# Editing an antibody against FAD assembly factor SdhE

The surface this antibody covers on FAD assembly factor SdhE, from Hyphomicrobiales, is built from helices and adjoining loops. It offers a patch of nonpolar side chains among acidic and basic ones.

Target sequence: MTTLDADAVRRRKISFRAWHRGTREMDLIMGRFADAELASLDAAALDSFEALMEQPDPDLYKWVSGEAPVPPDVDAAFLARIRDFHANSGALRG

Starting antibody Fv, heavy and light variable domains: VH: QVQLQQSGPELVKPGASVKISCKASGYTLDFSSISWVKQRPGEGPEWIGRILLFNGYTSSTGKFKDKATLTADKSSNTAYIHLSSLTSEDSAVYFCARNEFLRPPDYWGQGTTLTVSS VL: DIQMTQSPASLSASVGEAVTITCRLSENISNWLAWYQQKQGKSPQLLVYRASNLAEGVPSRFSGSGSGTQFSLKINSLQPEDFGTYYCQHNFYVPWTFGGGTKLEIK

The predicted pose of the binder on its target:
């Protein structure tokens, strides 16, 4: 397995996790972002995405929806990318 | 067309409670929410909170935590605000408004005038 | 809560003039800022969302700009139907807040 193969495996695993959150809402929030953006994320952004997916879904929802501010120990810049994607694309409108 | 129809004006005595309705039509309830806004005469709007119709989740300004309770009936596409322990400070026009996910309120009801008078 | 300071509080201008209304916020909200027009006795009408996007049906003489902590609404070539009260509002995170308003009167 080459380094390029390992990177592809990593991205496929992230995509699978993003779509299998356990509720329709969180699947759509994380999964549609992954479908659109995952291929263009650099290594640091992938690290941030994986770390964010370790957070509980109720907290992720509140941060993405704007119901609560993002805590200091969470990558606010990466979370803002997810918010901007949904605000710009309208992916959750239909 | 998106339409929000609110219940009619209310005249109530101090200490009473009131329930104002907002019936939504013309859009799907996925991720959309209903906001409630208070506006006293001569003042700007004040956001009270919002409710997701599909699951009943709410968020609100802390000032209204003990004053206002937001509920919804998914089967009738109707949101409600319940205002309790009314005083003259609660006299205002109350609006409902639709929010799509990550969008500001865009479609507004006609407003419901609440008058609290002894 | 995010504090919003809107200026000016009131403004008189003639038909055909250009006016600018500003909104300052206590925190960086990126571009999560909306502008509303409210006529007396009516509900607010959305003009601009995400700082610079015109809502459907809003005339092109309206434009929004800014990011971070300072935003502006500009109305080029005022028309008689433009008088009323204008509000900024943020939807960055809850609670959402409105500015204090700018009452625009025709000279």
């Amino acid at each position: 397995m080459t380094t390029l193969d390992a990177d592809a495996v990593r991205r496929r695993k992230i995509s699978f996790r993003a779509w299998h959150r356990g509720t329709r809402e969180m699947d759509l929030i994380m999964g549609r972002f992954a479908d659109a953006e995952l291929a263009s994320l650099d290594a640091a952004a992938l690290d941030s995405f994986e770390a964010l997916m370790e957070q509980p879904d109720p907290d992720l929802y509140k941060w993405v929806s704007g119901e609560a501010p993002v805590p200091p120990d969470v990558d606010a810049a990466f979370l803002a990318r997810i918010r901007d994607f949904h605000a710009n694309s309208g992916a959750l409108r239909g | 067309q998106v339409q929000l129809q609110q219940s009619g004006p209310e005249l109530v005595k101090p200490g009473a409670s009131v329930k104002i309705s907002c019936k939504a039509s013309g859009y799907t309830l996925d991720f959309s929410s209903i906001s409630w806004v208070k506006q006293r005469p001569g003042e700007g709007p004040e956001w009270i909170g919002r409710i997701l119709l599909f699951n009943g989740y709410t968020s609100s300004t802390g000032k209204f935590k003990d004053k206002a309770t937001l509920t919804a009936d998914k089967s009738s596409n109707t949101a409600y605000i319940h205002l309790s322990s009314l005083t003259s400070e609660d006299s205002a026009v109350y609006f409902c408004a639709r929010n799509e996910f990550l969008r500001p309120p865009d479609y507004w009801g006609q407003g419901t005038t609440l008058t609290v008078s002894s | 809560d995010i504090q919003m300071t809107q200026s000016p509080a009131s403004l008189s201008a003639s038909v055909g003039e250009a006016v600018t209304i500003t909104c300052r916020l206590s925190e960086n909200i990126s571009n999560w800022l909306a502008w509303y027009q409210q006529k007396q006795g009516k509900s607010p009408q959305l003009l601009v969302y995400r700082a610079s996007n015109l809502a459907e049906g809003v005339p092109s003489r309206f434009s929004g700009s800014g990011s971070g902590t300072q935003f502006s609404l500009k109305i080029n070539s005022l028309q008689p139907e433009d008088f009323g009260t204008y509000y900024c509002q943020h939807n960055f995170y809850v609670p959402w807040t409105f500015g204090g308003g700018t009452k625009l009167e025709i000279k």

All structures and binding outcomes here come from computation, not measurement. Residues are numbered sequentially along each chain, not by an antibody scheme. Each design is compared with the baseline, the best design so far.

## Heavy-chain Y57I and light-chain W96F

If we introduce these edits, does binding go down? No, it is predicted to go up, and both join the baseline.

Neither tyrosine nor isoleucine at heavy-chain 57, in CDR-H2, makes steady contact, and light-chain F96, in CDR-L3, only grazes target G66. Elsewhere, the light-chain N91 backbone gains a hydrogen bond to target R83, while heavy-chain R103 loses one to the target A87 backbone. The benefit may be indirect.

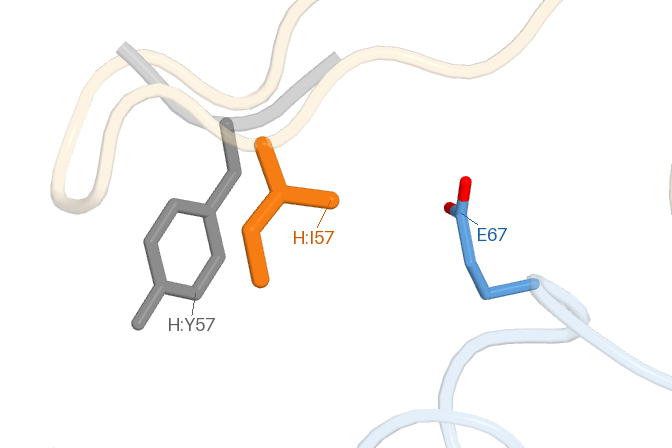
Heavy-chain Y57I and target E67, with the old side chain gray, the new one orange and the target blue. The close-ups each come from a single predicted structure, whose polar contacts are dashed; some don't hold up in repeat predictions, and the text doesn't count them.

## Heavy-chain I57L and light-chain F92R

Is this variant a weaker or stronger partner? Weaker, by prediction, so the baseline stays.

Light-chain 92 keeps its backbone hydrogen bond to target R83 but now sets a positive charge beside that arginine. Repulsion may outweigh the new packing of heavy-chain L57 against target Y61.

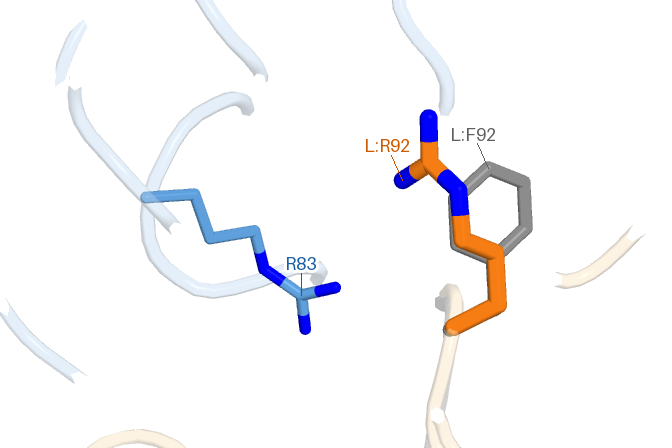
Light-chain F92R with target R83.

## Heavy-chain L52Y, S59Y and R103K

Would these edits make the binder better? Probably not; modelled binding is worse, and they are dropped.

Heavy-chain Y52 rests against target Y61, as leucine did. Heavy-chain Y59 loses serine's hydrogen bond to target E67, and heavy-chain K103, in CDR-H3, gives up packing against the like-charged target R93. Either loss could contribute.

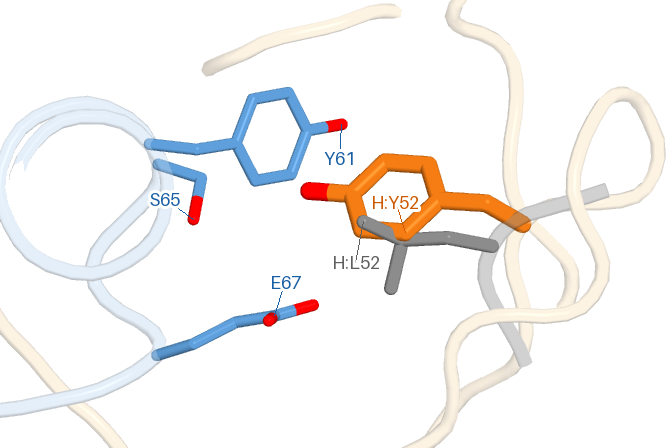
Heavy-chain L52Y with target Y61, S65 and E67.

## Light-chain N91A and F92D

How would you characterise the outcome of this pair? Predicted binding is greatly impaired, and the baseline stands.

Both CDR-L3 positions retain their backbone hydrogen bonds to target R83, and the aspartate adds a salt bridge to it. These contacts do not explain the decline.

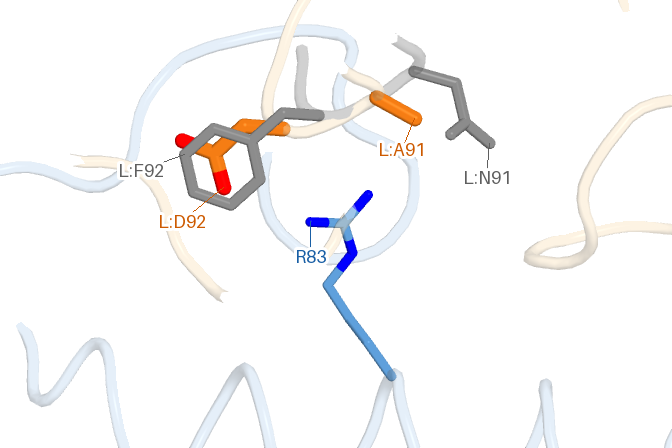
Light-chain F92D and N91A with target R83.

## Heavy-chain D30S, F31G and I57N

How does binding shift, if at all, with these edits? It shifts far downward in the model, so none is kept.

In CDR-H1, heavy-chain D30 loses its salt bridge to target R24, and glycine removes the ring that lay against target E25, L28 and L92. Heavy-chain 57 still has no steady contact. Losing a charge pair and nonpolar cover together is a plausible cause.

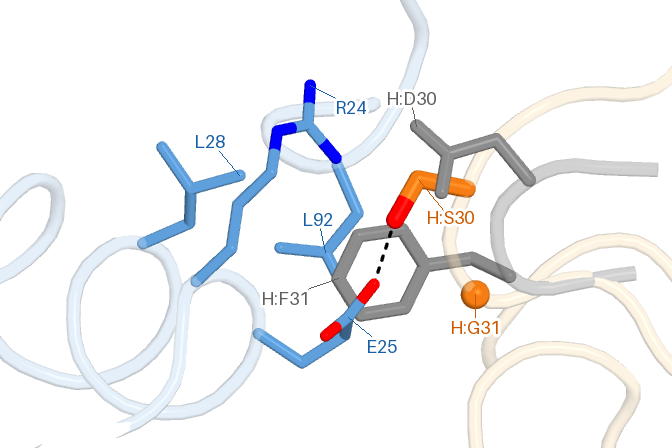
Heavy-chain F31G and D30S with target R24, E25, L28 and L92.

## Heavy-chain E100Q and F101Y, light-chain W32R

If we make these edits, does binding fall? Yes, it is predicted to drop sharply, and the baseline remains.

In the baseline, heavy-chain E100 pairs with target R93, heavy-chain F101 nestles among target I29, Y61, V64, S65, H86 and L92, and light-chain W32 covers target R83 and A87. The variant cannot be placed reliably, so its contacts are unknown. Added polarity at the two aromatic positions may be costly.

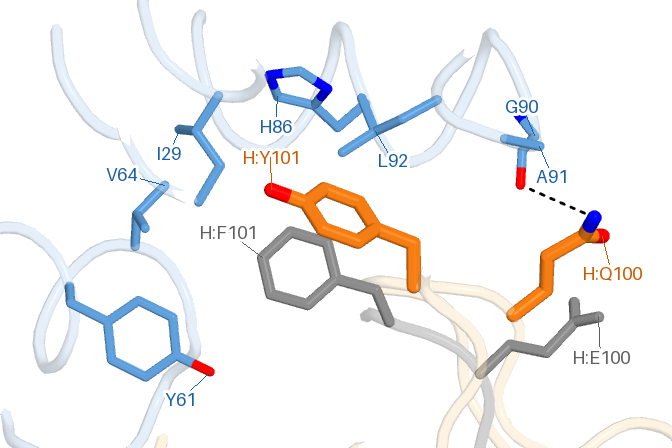
Heavy-chain F101Y and E100Q with target residues including I29, Y61, V64, H86 and L92.

## Heavy-chain E100N, light-chain F92N and Y93M

Does this design make a weaker or stronger partner? Apparently neither, as computed, so it is not adopted.

Heavy-chain N100 still lies against target R93, trading the salt bridge for a hydrogen bond to the target G94 backbone. Light-chain N92 adds a hydrogen bond to target R83 as light-chain N91 loses its own. Light-chain M93 reaches target A68 as well as G66 and P69. Gains and losses may cancel.

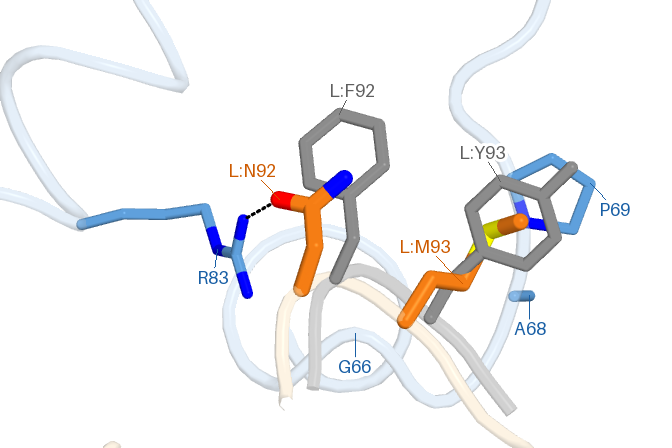
Light-chain Y93M and F92N with target G66, A68, P69 and R83.

## Heavy-chain F54P and light-chain F96W

Would this pair improve the binder? Probably not; predicted binding looks about unchanged, and the baseline holds.

Heavy-chain P54 only brushes target E25, where phenylalanine packed, suggesting that the ring is dispensable. The restored light-chain W96 has no steady contact. The first design's hydrogen bond exchange also reverses: heavy-chain R103 regains target A87, and light-chain N91 releases target R83.

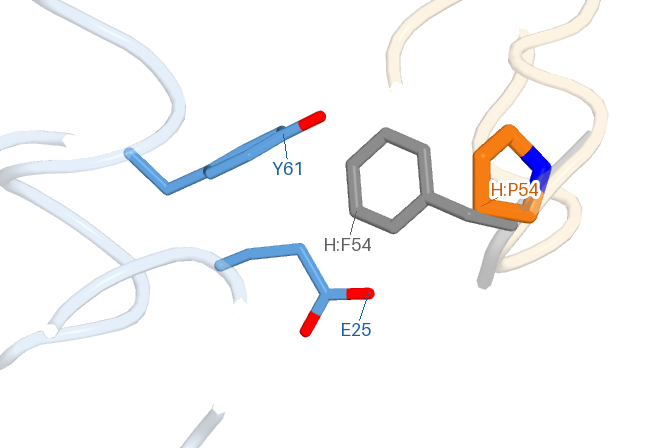
Heavy-chain F54P with target E25 and Y61.

## Heavy-chain F54Y, E100K and L102P

What is the binding outcome of these edits? A large predicted impairment, so they are discarded.

Heavy-chain K100 hydrogen bonds to the target L92 backbone, but its reversed charge forfeits the salt bridge with target R93. Heavy-chain P102 keeps target H86 and A87 but loses S65 and R83, and proline may also strain CDR-H3. These seem likelier causes than heavy-chain Y54, which still meets target E25.

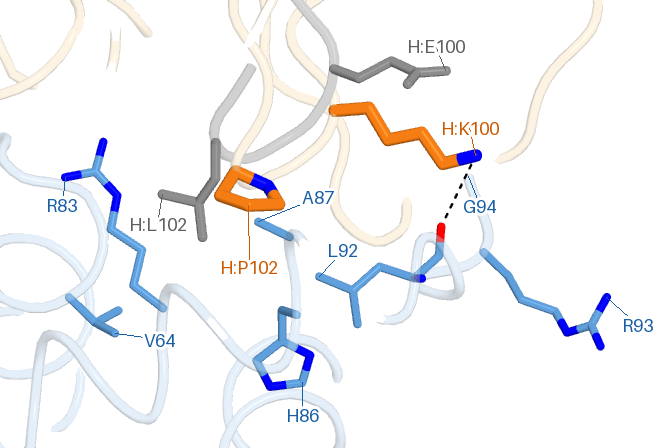
Heavy-chain L102P and E100K with target residues including R83, H86, A87, L92 and R93.

## Heavy-chain F101L and light-chain N91W

Which way, if any, does binding move with this pair? Steeply downward, by prediction, leaving the baseline in place.

No dependable arrangement of the complex emerges. Leucine may underfill the largely nonpolar site that heavy-chain F101 occupies, or tryptophan may crowd the spot where the light-chain N91 backbone meets target R83.

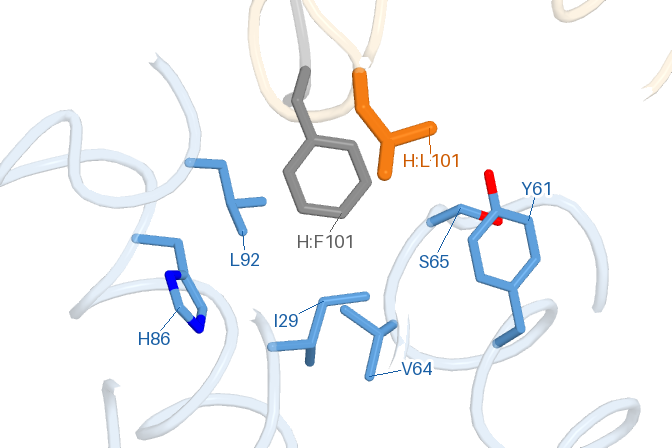
Heavy-chain F101L with target I29, Y61, V64, S65, H86 and L92.

## Heavy-chain F31Y and S59N, light-chain F92L

With these edits in, does binding go down? Yes, computed binding drops a long way, and none carries forward.

The variant's position on the target is uncertain. A hydroxyl on heavy-chain F31 may suit target L28 and L92 poorly. The other edits could disturb the hydrogen bonds from heavy-chain S59 to target E67 and from the light-chain F92 backbone to target R83.

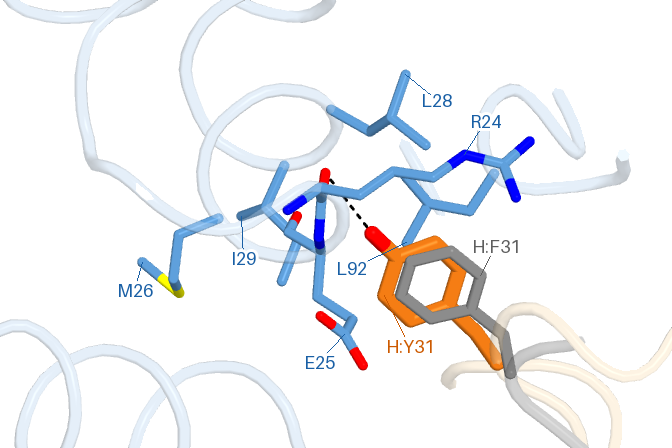
Heavy-chain F31Y with target R24, E25, M26, L28, I29 and L92.

## Heavy-chain S33G and L52F

Is this variant a weaker or stronger partner for SdhE? Stronger, the model suggests, and it becomes the baseline.

Heavy-chain 33 has no steady contact before or after. Heavy-chain F52 meets target Y61 as leucine did, and a flat ring may fit that tyrosine better, though glycine could also help CDR-H1 settle. The earlier design with tyrosine at heavy-chain 52 may have suffered from the hydroxyl or its companion edits.

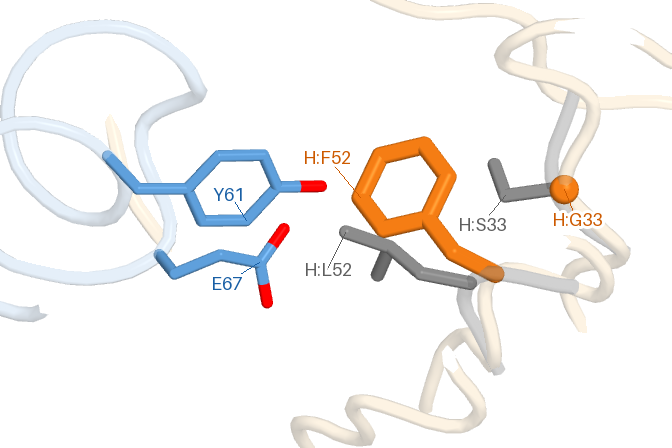
Heavy-chain L52F and S33G with target Y61 and E67.

## Heavy-chain F54K, light-chain Y93R and V94S

Would these edits give a better binder? Probably, yes; predicted binding improves, and all three enter the baseline.

Heavy-chain K54 keeps the packing against target E25 and adds a salt bridge to it, a plausible benefit despite nearby target R24. Light-chain R93 largely gives up tyrosine's contacts with target G66 and P69. Light-chain S94, like valine, bonds backbone to backbone with target G66 and rests on E67. No edit can be credited alone.

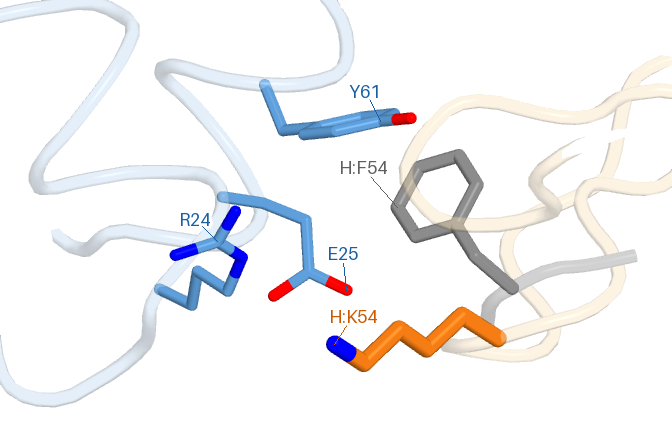
Heavy-chain F54K with target R24, E25 and Y61.

## Heavy-chain R50K, N55D and T58F

How does binding fare with these CDR-H2 edits? It is predicted to be impaired, so they are set aside.

Heavy-chain K50 preserves the salt bridge to target E67 but loses the hydrogen bond to the target S65 backbone. Arginine's branched tip may be better at serving both. Heavy-chain 55 and 58 only skim the target before and after.

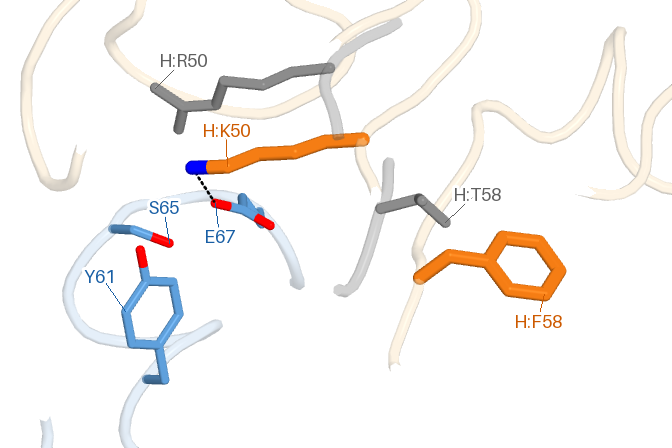
Heavy-chain R50K and T58F with target Y61, S65 and E67.

## Heavy-chain T58P, light-chain N91S and F96S

Does binding shift with this combination? It shifts far downward in the prediction, and the baseline is retained.

In the baseline, heavy-chain T58 and light-chain F96 make only glancing contact, while light-chain N91 bonds to target R83 through its backbone. The variant yields no trustworthy complex, so altered loop shape is only a possible explanation.

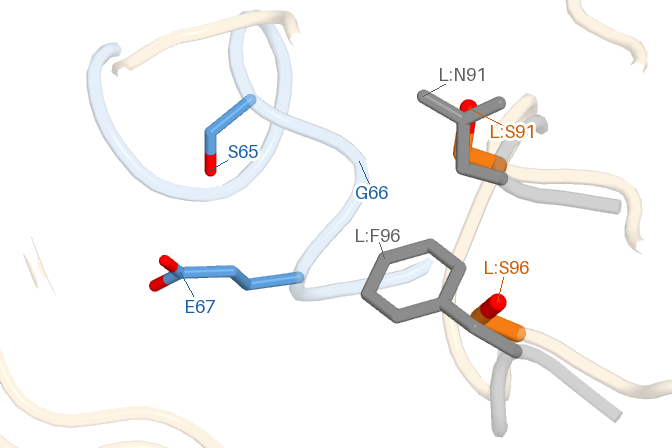
Light-chain N91S and F96S with target S65, G66 and E67.

## What this target wants from a binder

The best design carries heavy-chain S33G, L52F, F54K and Y57I with light-chain Y93R, V94S and W96F. It is predicted to bind far better than the start, with a confidently modelled interface.

Final sequence: VH: QVQLQQSGPELVKPGASVKISCKASGYTLDFSGISWVKQRPGEGPEWIGRIFLKNGITSSTGKFKDKATLTADKSSNTAYIHLSSLTSEDSAVYFCARNEFLRPPDYWGQGTTLTVSS VL: DIQMTQSPASLSASVGEAVTITCRLSENISNWLAWYQQKQGKSPQLLVYRASNLAEGVPSRFSGSGSGTQFSLKINSLQPEDFGTYYCQHNFRSPFTFGGGTKLEIK

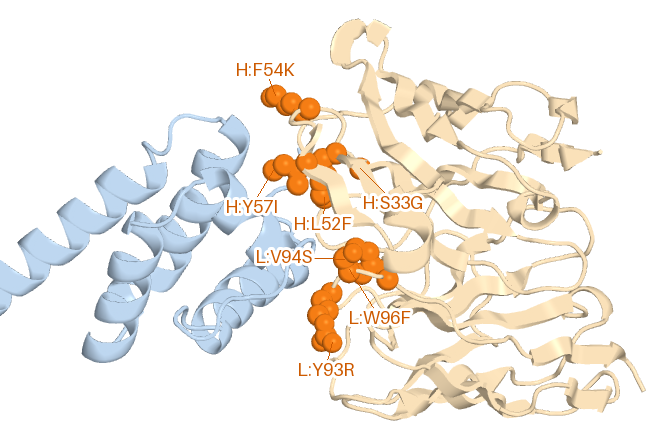
The final complex, with the target pale blue, the binder pale orange and side chains that differ from the start as orange spheres.

The predictions favor phenylalanines at heavy-chain 31, 52 and 101, together covering target L28, I29, Y61, V64 and L92. Heavy-chain I57 adds nonpolar packing at target Y61 and K62, as do heavy-chain L102 and light-chain W32 along the helix bearing target R83.

Around these, they favor complementary charges: heavy-chain D30 for target R24, K54 for target E25, R50 for target E67 and E100 for target R93, although asparagine at heavy-chain 100 is tolerated in one combination. Small, polar heavy-chain S59 also bonds to target E67, while light-chain 91, 92 and 94 hold target R83 and G66 through their backbones.

The predictions disfavor designs that shrink or hydroxylate heavy-chain F31 or F101, replace light-chain N91, put a charge at light-chain 92, or combine lysine at heavy-chain 100 with proline at 102. Each of these edits comes with others, so its individual cost remains an inference.